# Editing a minibinder against a Halomicroarcula dUTPase

The target is deoxyuridine 5'-triphosphate nucleotidohydrolase (dUTPase) from Halomicroarcula.

Target sequence: MFKSGQFVAERLDDLTGAQIQPNGVDLRLGAVYEQVEPGRIGREGKTVGDRREVEPEDGVYALDVGGYIVEYGDRVVIPEGHVGFLYPRSSLLRNSCMLDTAVWDAGYEGRGEGLLEVHHPIELEAGARIAQLVLAEAAHEGTYEGSYQGENLE

Starting binder sequence: GSSEEAREEFKKALKEMRKEYVKLVEEAKEKGLSDEEVDEMLEALNDEFVEILAEFMSNGKLDPYEIQAMMRDFFRELLADLQAIRNQ

Computed backbone of the complex, before any changes:
């Protein structure tokens, strides 16, 4: 069962009223990062290229076409027995951007990150609402208990 | 099995939902509605989208990661549809 936006809001700090929606909470943009060095995926090892925060001008990120990592500005807690779903607000899609969807497991606490694909230049103001978080009761609690039959001796 | 049936039903429900988003944006363009008006109308459709997720999550046949993957596909397809509208 999905929870109301008020239920979700009780798991976040320092929200504005506009963030609270009927079925979830809109998350604000905290920061934008870009990768500045190439990564490497080899047959026996891998490295991830370094990243840096894109420097905003007067609180605005002016982004060219490319791939970015966004950090959400809201700290969230996913309560036990629940799972979080995250999806982009429609205004990003209307501006030729894709923000990856996510599943956040019970017990997660932090500021999440997401892949932002920019297909046409865009300006994003720090603190703008870019995604929505909804919480559902986990339907698979029994799966972990039942699927572990015979694994106690491993 | 029933999990495969649930996936196909979910994909169908998402496809119909996507048509509603596209229809809304096309009608708004014809009427010359402001971006704020379009966003408000799309927010109302998001409530219906969440109800579809709730239905398929509650039946227990799809796990959250399957749902997330199909949500990603939905939004990628919607992105492509909306870009096509802008180029008309």
């Amino acid at each position: 069962m999905f929870k109301s936006g008020q239920f979700v809001a009780e798991r976040l700090d320092d929200l504005t009223g506009a963030q609270i929606q009927p079925n979830g909470v809109d998350l604000r943009l905290g920061a934008v990062y870009e990768q500045v060095e190439p990564g490497r995926i080899g047959r026996e090892g891998k490295t991830v290229g370094d990243r840096r925060e894109v420097e905003p001008e007067d609180g605005v990120y002016a982004l060219d076409v490319g791939g970015y990592i966004v950090e959400y500005g809201d700290r969230v807690v996913i309560p036990e027995g629940h799972v979080g779903f995250l999806y982009p607000r429609s205004s990003l899609l209307r501006n030729s951007c894709m923000l990856d969807t996510a599943v956040w497991d019970a017990g997660y606490e932090g500021r999440g990150e997401g892949l932002l694909e920019v297909h046409h230049p865009i300006e994003l103001e720090a603190g703008a609402r870019i995604a929505q978080l909804v919480l559902a009761e986990a339907a698979h609690e029994g799966t972990y208990e039942g699927s572990y039959q015979g694994e106690n001796l491993e | 099995g029933s999990s495969e049936e649930a996936r196909e039903e979910f994909k169908k429900a998402l496809k119909e939902m996507r048509k509603e988003y596209v229809k809304l944006v096309e009608e708004a363009k014809e009427k010359g509605l402001s971006d704020e008006e379009v966003d408000e109308m799309l927010e109302a459709l998001n409530d219906e989208f969440v109800e579809i997720l709730a239905e398929f999550m509650s039946n227990g046949k799809l796990d959250p990661y399957e749902i997330q993957a199909m949500m990603r596909d939905f939004f990628r397809e919607l992105l492509a549809d909306l870009q096509a509208i802008r180029n008309q």

All structures and effects on binding described here are computed predictions, not measurements.

## 1. S58->D

True or false: is S58->D predicted to boost the binder's affinity for the target?

False; predicted affinity stays level. S58, in the binder's second helix, has no lasting contact with the target. Aspartate adds a hydrogen bond to the backbone of target M1, but a bond to a chain end, which is often mobile, may be worth little. The starting design remains the current lead.

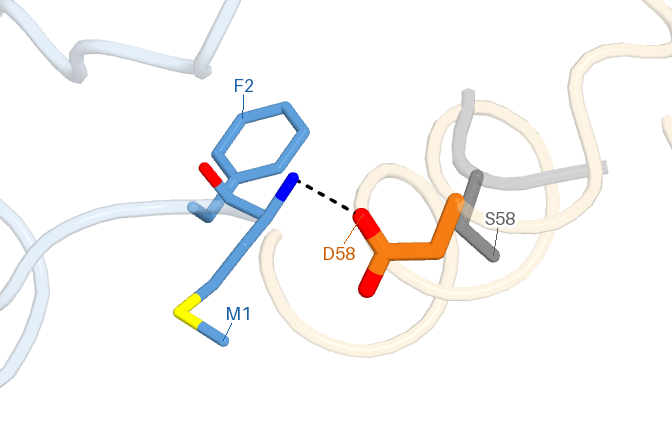
S58->D beside target M1 and F2, with the old side chain in gray, the new one in orange and target residues in blue. Here and below, any dashes link polar atoms that lie close in one sampled model; the discussion ignores those that don't recur across predictions.

## 2. L62->I + F75->Y

What is the predicted effect of L62->I + F75->Y on complex formation?

Complex formation is predicted to be disfavoured, so both edits are dropped. Binder loop position 62 stays clear of the target. In the third helix, Y75 meets the same target residues as F75: Y87, P88, L93, M98 and T101. Its hydroxyl may suit this largely nonpolar patch poorly, though neither edit is tested alone. Elsewhere some contacts form and others break, including the hydrogen bond from binder D47 to target N23.

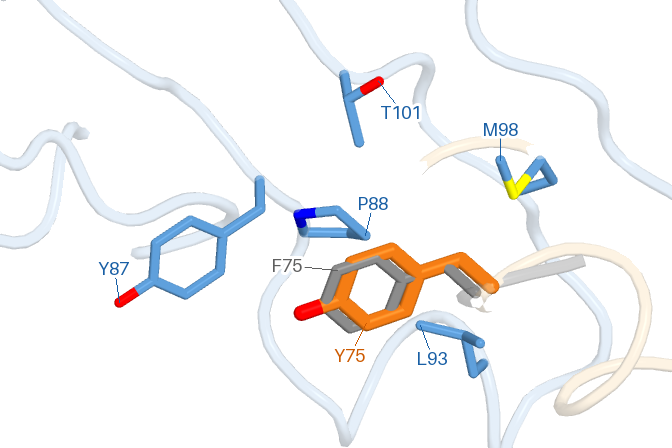
F75->Y among target Y87, P88, L93, M98 and T101.

## 3. F49->L

How would you summarise the binding consequence of F49->L?

Binding is predicted to be unaltered, and the edit is not kept. F49, in the second helix, rests against target Y87, and the smaller leucine loses that contact. The meeting of these two aromatic rings appears dispensable.

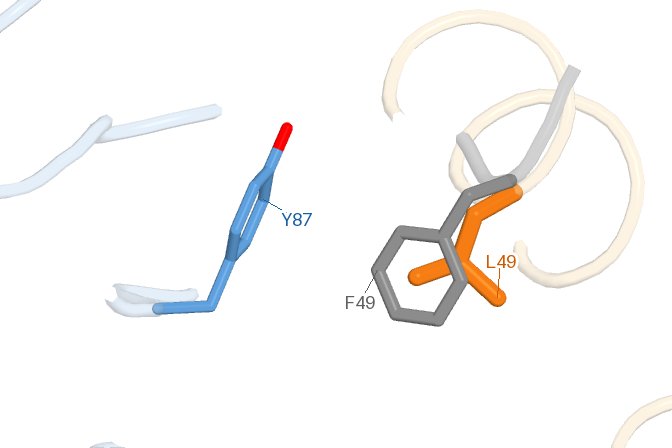
F49->L next to target Y87.

## 4. V50->Y + R86->E

Is it true that V50->Y + R86->E should raise affinity?

No, predicted affinity goes down, and the mutant is set aside. V50, in the second helix, fits against target F2, N23 and Y87. The bulkier tyrosine gives up F2 and reaches Q132 and V134, while binder L53 also leaves F2. Near the end of the third helix, E86 loses the hydrogen bond that arginine donates to the backbone of target R94. Either disturbance could explain the decline.

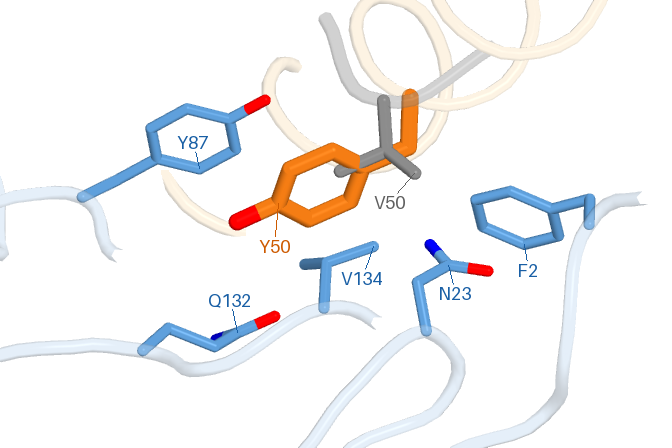
V50->Y with target F2, N23, Y87, Q132 and V134.

## 5. L53->M

What should L53->M do to complex formation?

It is predicted to leave complex formation unaffected. L53, in the second helix, lies against target F2, and the longer, flexible methionine touches F85 as well. Both side chains suit these aromatic neighbours, and the extra reach brings no evident gain. The current lead keeps leucine.

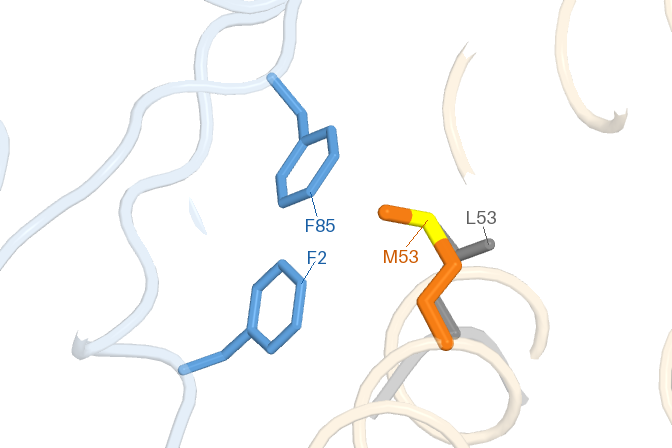
L53->M near target F2 and F85.

## 6. R72->F

In brief, what does R72->F mean for binding?

Modelled binding is unchanged, so the edit is not adopted. R72, in the third helix, forms a salt bridge with target D100. Phenylalanine exchanges this for nonpolar contact with target M98. Either the new contact compensates or the bridge contributes little.

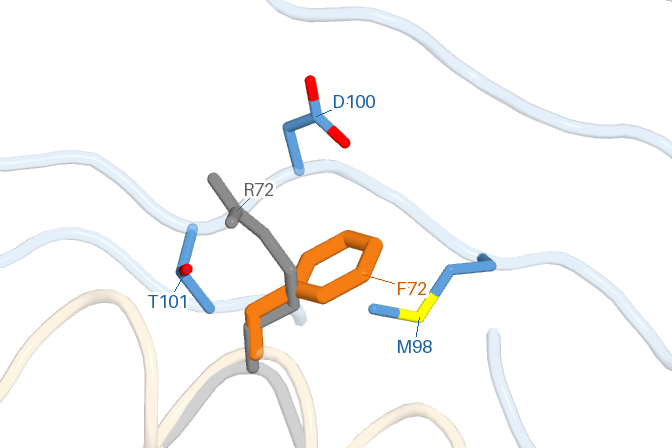
R72->F beside target M98, D100 and T101.

## 7. R72->A

True or false: would R72->A strengthen predicted affinity?

False; predicted affinity holds steady. Alanine gives up the salt bridge with target D100 and only grazes T101, while binder L79 picks up contact with target M98. Since both a large ring and a methyl group can replace arginine, the bridge is probably not essential. R72 stays in the current lead.

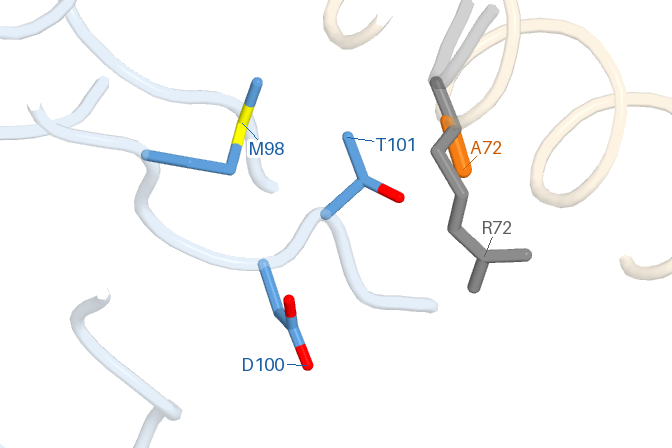
R72->A beside target M98, D100 and T101.

## 8. A54->V

How is complex formation expected to respond to A54->V?

No real change is predicted, and the edit is left behind. Both alanine and valine at this second-helix position touch target F2. With valine, binder L53 loses F2, while binder N46 gains hydrogen bonds to target Y87 and Q132. The added bulk seems to rearrange contacts without improving the fit.

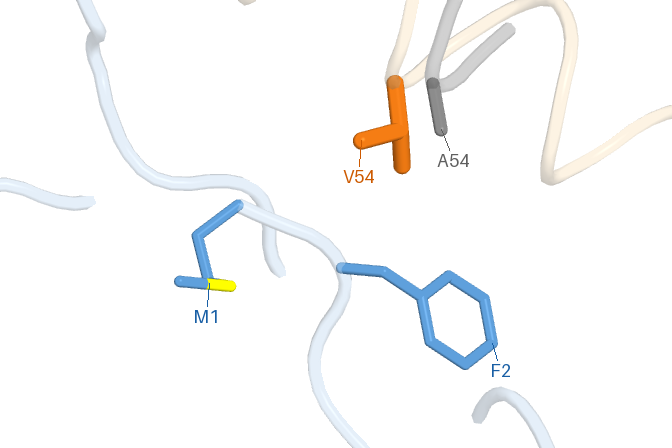
A54->V near target M1 and F2.

## 9. D39->V + G60->Q

What is the binding consequence of D39->V + G60->Q?

Binding is predicted to be reduced, so neither edit is kept. D39, in the second helix, forms a salt bridge with target R94. Valine touches S91 and R94 but cannot pair with the charge, and binder L42 loses its contact with R94. Loop position 60 only skims the target with either residue. The lost bridge is a plausible cause, though replacing a flexible glycine could also strain the loop.

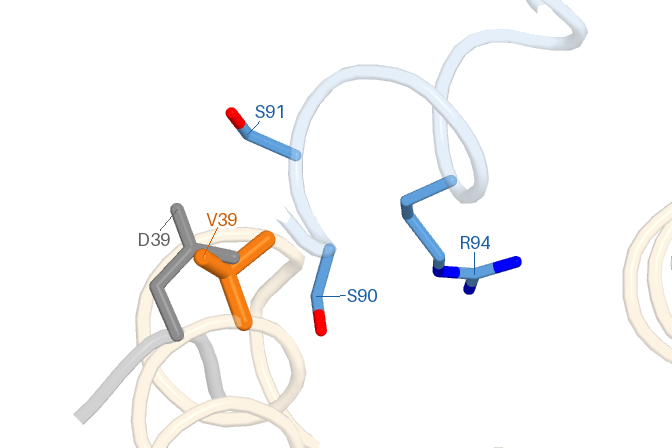
D39->V with target S90, S91 and R94.

## 10. L62->H + I67->T

True or false: should L62->H + I67->T improve affinity?

False; computed affinity is about the same, and the current lead stands. Histidine, like leucine, makes no persistent target contact from loop position 62. In the third helix, threonine preserves the contact of I67 with target F85. It is branched like isoleucine, which may let it serve despite being smaller and more polar.

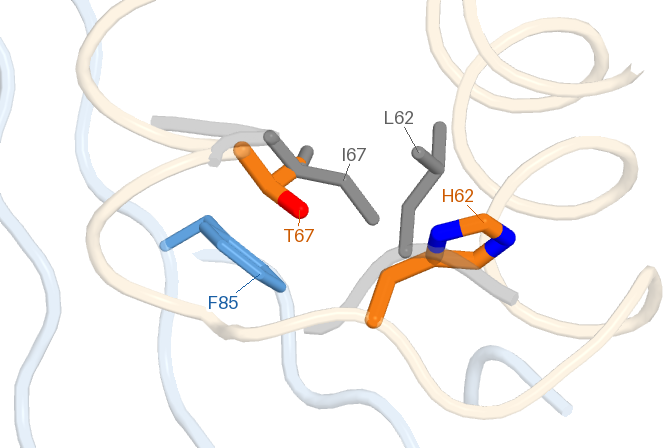
I67->T and L62->H, shown with target F85.

## 11. M57->G

What outcome would you predict for complex formation with M57->G?

Complex formation is predicted to be unaffected, and glycine is not adopted. M57, in the second helix, touches target F2 and F85, and removing the side chain loses both contacts. Binder N46 gains hydrogen bonds to target Y87 and Q132. These may offset the loss, or methionine may contribute little to begin with.

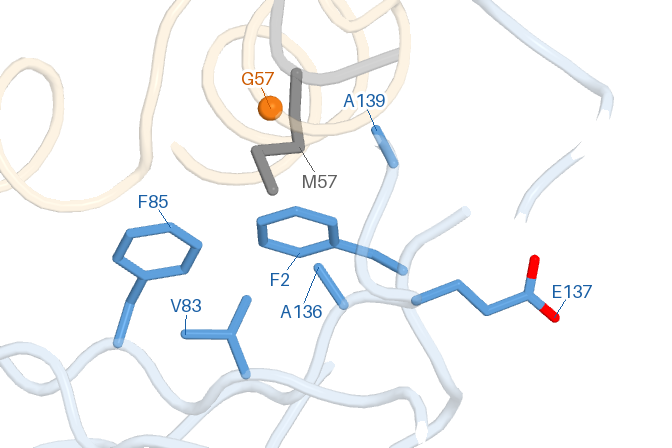
M57->G with target F2, V83, F85, A136, E137 and A139.

## 12. M57->F + S58->D

How would you sum up the effect of M57->F + S58->D on binding?

Binding is predicted to be enhanced, and this mutant becomes the current lead. F57 keeps methionine's contacts with target F2 and F85 and extends to V83, A136, A138 and Y144. D58 again hydrogen bonds to the backbone of target M1.

A broad, rigid ring may fill this hydrophobic surface in a way that neither methionine nor glycine can. Because S58->D alone makes no predicted difference, phenylalanine is the likelier contributor, but it is not tested alone and the edits may cooperate.

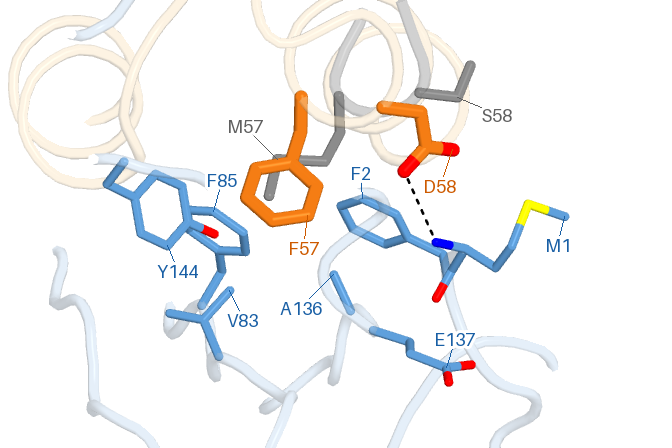
M57->F and S58->D with target M1, F2, V83, F85, A136, E137 and Y144.

## 13. P64->A

Is it true that P64->A is expected to increase affinity?

No, predicted affinity stays level, and proline is retained. In the current lead, P64 sits early in the third helix against target V83, F85, V103 and Y144. Alanine keeps only F85 and V103, with some polar contacts shifting farther along the helix. A small nonpolar side chain seems sufficient here.

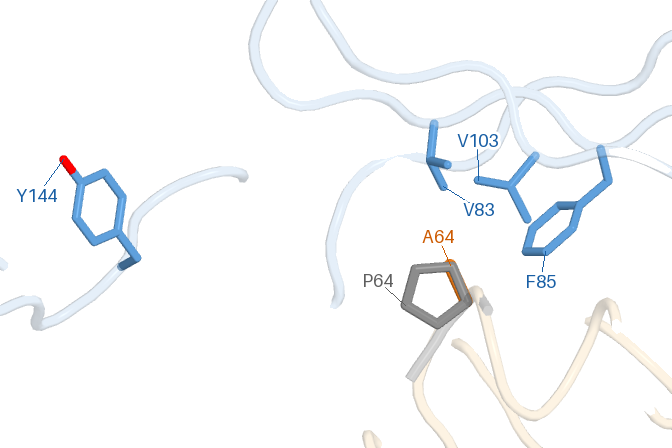
P64->A among target V83, F85, V103 and Y144.

## 14. D47->P

What does D47->P do to predicted complex formation?

Complex formation is predicted to be favoured, making this mutant the current lead. D47, in the second helix, hydrogen bonds to target N23, whereas proline rests against target P22. Elsewhere, binder D39 and R86 gain hydrogen bonds to target S90 and S96 respectively, and binder R76 gains a salt bridge with target D100.

Proline often bends or destabilises a helix. Here it may adjust how the helix sits on the target, though the contacts do not establish the cause.

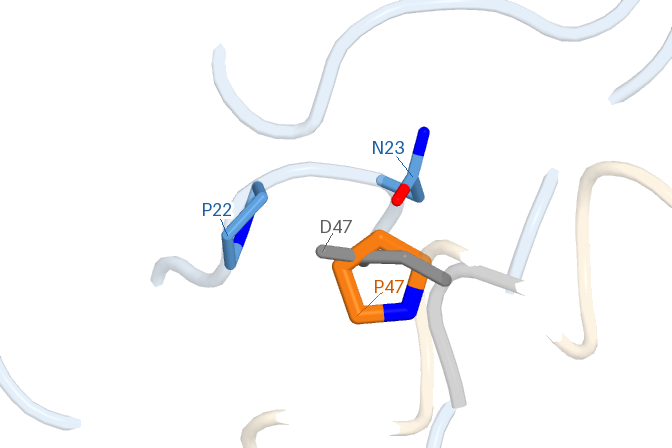
D47->P beside target P22 and N23.

## 15. M71->L + R72->H

In short, how does M71->L + R72->H affect binding?

Predicted binding is unaltered, and the edits are not carried forward. M71, in the third helix, lies across target F85, Y87 and T101, while the shorter leucine merely brushes T101. R72 has only glancing contacts in the current lead, and histidine settles against target M98 and D100. That gain may offset losses at position 71 and elsewhere, but the pair cannot be separated.

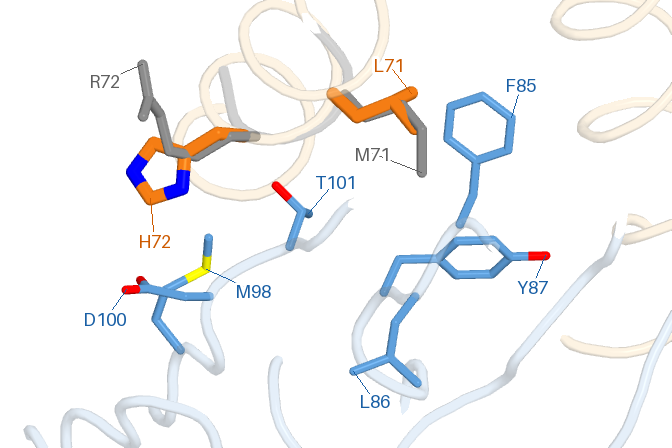
R72->H and M71->L with target F85, L86, Y87, M98, D100 and T101.

## 16. Y65->Q + Q83->M

True or false: would Y65->Q + Q83->M boost modelled affinity?

False; modelled affinity hardly moves, so the current lead stays. Both edits are in the third helix. Y65 leans on target V103 and hydrogen bonds to D105, whereas glutamine just grazes V103. M83 keeps the contact of binder Q83 with target S96 but loses the hydrogen bond, and binder R86 gains contact with target H120. Neither lost bond looks essential.

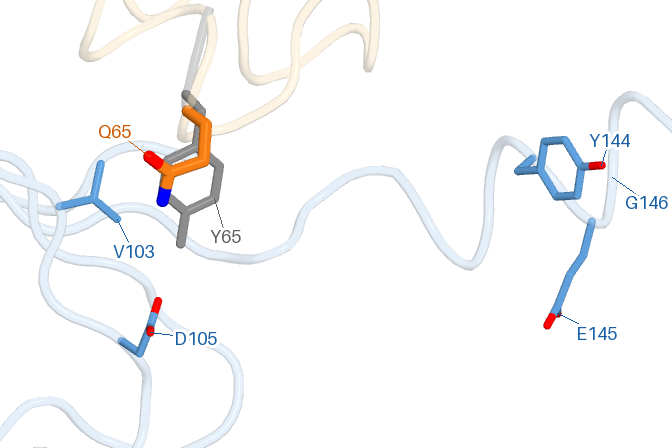
Y65->Q with target V103, D105, Y144, E145 and G146.

## 17. L82->F

What is the expected outcome of L82->F for complex formation?

Complex formation is predicted to be much the same, and leucine stays. L82, late in the third helix, touches target L93, and phenylalanine reaches R94 as well. There is apparently room for a ring, but leucine may already supply the useful hydrophobic contact.

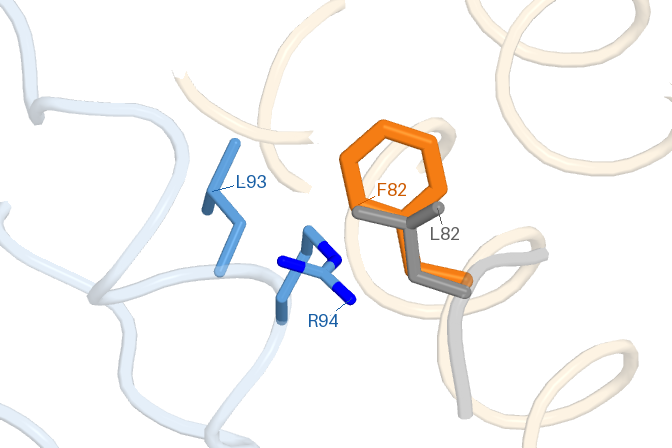
L82->F next to target L93 and R94.

## 18. Y65->Q

What is the consequence for binding of Y65->Q on its own?

Binding is predicted to be unaltered, and tyrosine is kept. Glutamine again loses the hydrogen bond to target D105 and most of the contact with V103. Binder R86 moves its hydrogen bond from target S96 to the backbone of R94. With the edit isolated, the inference that Y65 is dispensable becomes firmer.

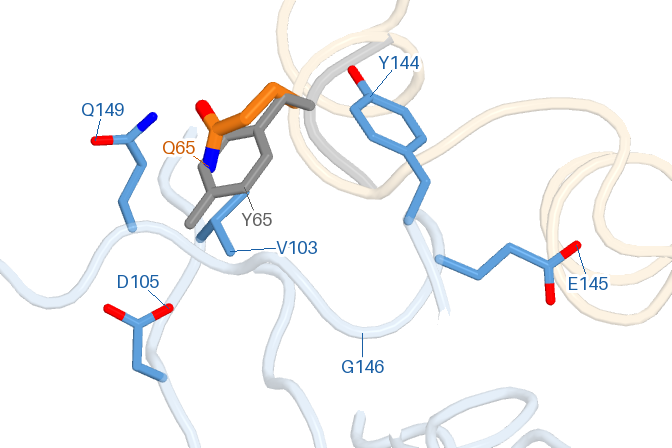
Y65->Q with target V103, D105, Y144, E145, G146 and Q149.

## Which design comes out on top?

The best design is the mutant from step 14, carrying D47->P + M57->F + S58->D. It is predicted to bind better than the starting design, and its interface is modelled with confidence.

Final binder sequence: GSSEEAREEFKKALKEMRKEYVKLVEEAKEKGLSDEEVDEMLEALNPEFVEILAEFFDNGKLDPYEIQAMMRDFFRELLADLQAIRNQ

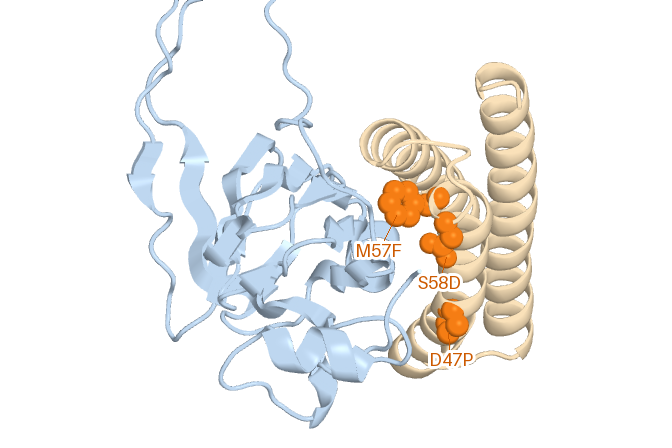
The whole final complex, with the target in pale blue, the binder in pale orange and the side chains that differ from the start as orange spheres.

## What does this target want from a binder?

The predictions favour a hydrophobic face built from the binder's second and third helices. Phenylalanine at binder position 57, accompanied by D58, covers target F2, V83, F85 and A136, with V50, L53 and A54 also gathered around target F2. Binder F75 covers target Y87, P88, L93, M98 and T101, while L78, L79 and L82 surround target L93. Proline is preferred to aspartate at binder position 47, opposite target P22.

The polar contacts suggest keeping acidic side chains at binder positions 35 and 39 for target R94, and at 43 for target R89. Binder Q68 hydrogen bonds to target T101, and R86 offers a donor near target R94 and S96. Of these, positions 35, 43 and 68 are never edited, so their importance is inferred from structure alone.

Binder positions 49, 53, 54, 64, 65, 67, 71, 72, 82 and 83 tolerate the substitutions tried without predicted gain, so an extra contact is no guarantee of improvement. The predictions disfavour tyrosine at 75, tyrosine at 50 or glutamate at 86, and valine at 39 or glutamine at 60. Each comes from a double mutant, so these are cautions about combinations, with no single edit shown to be responsible.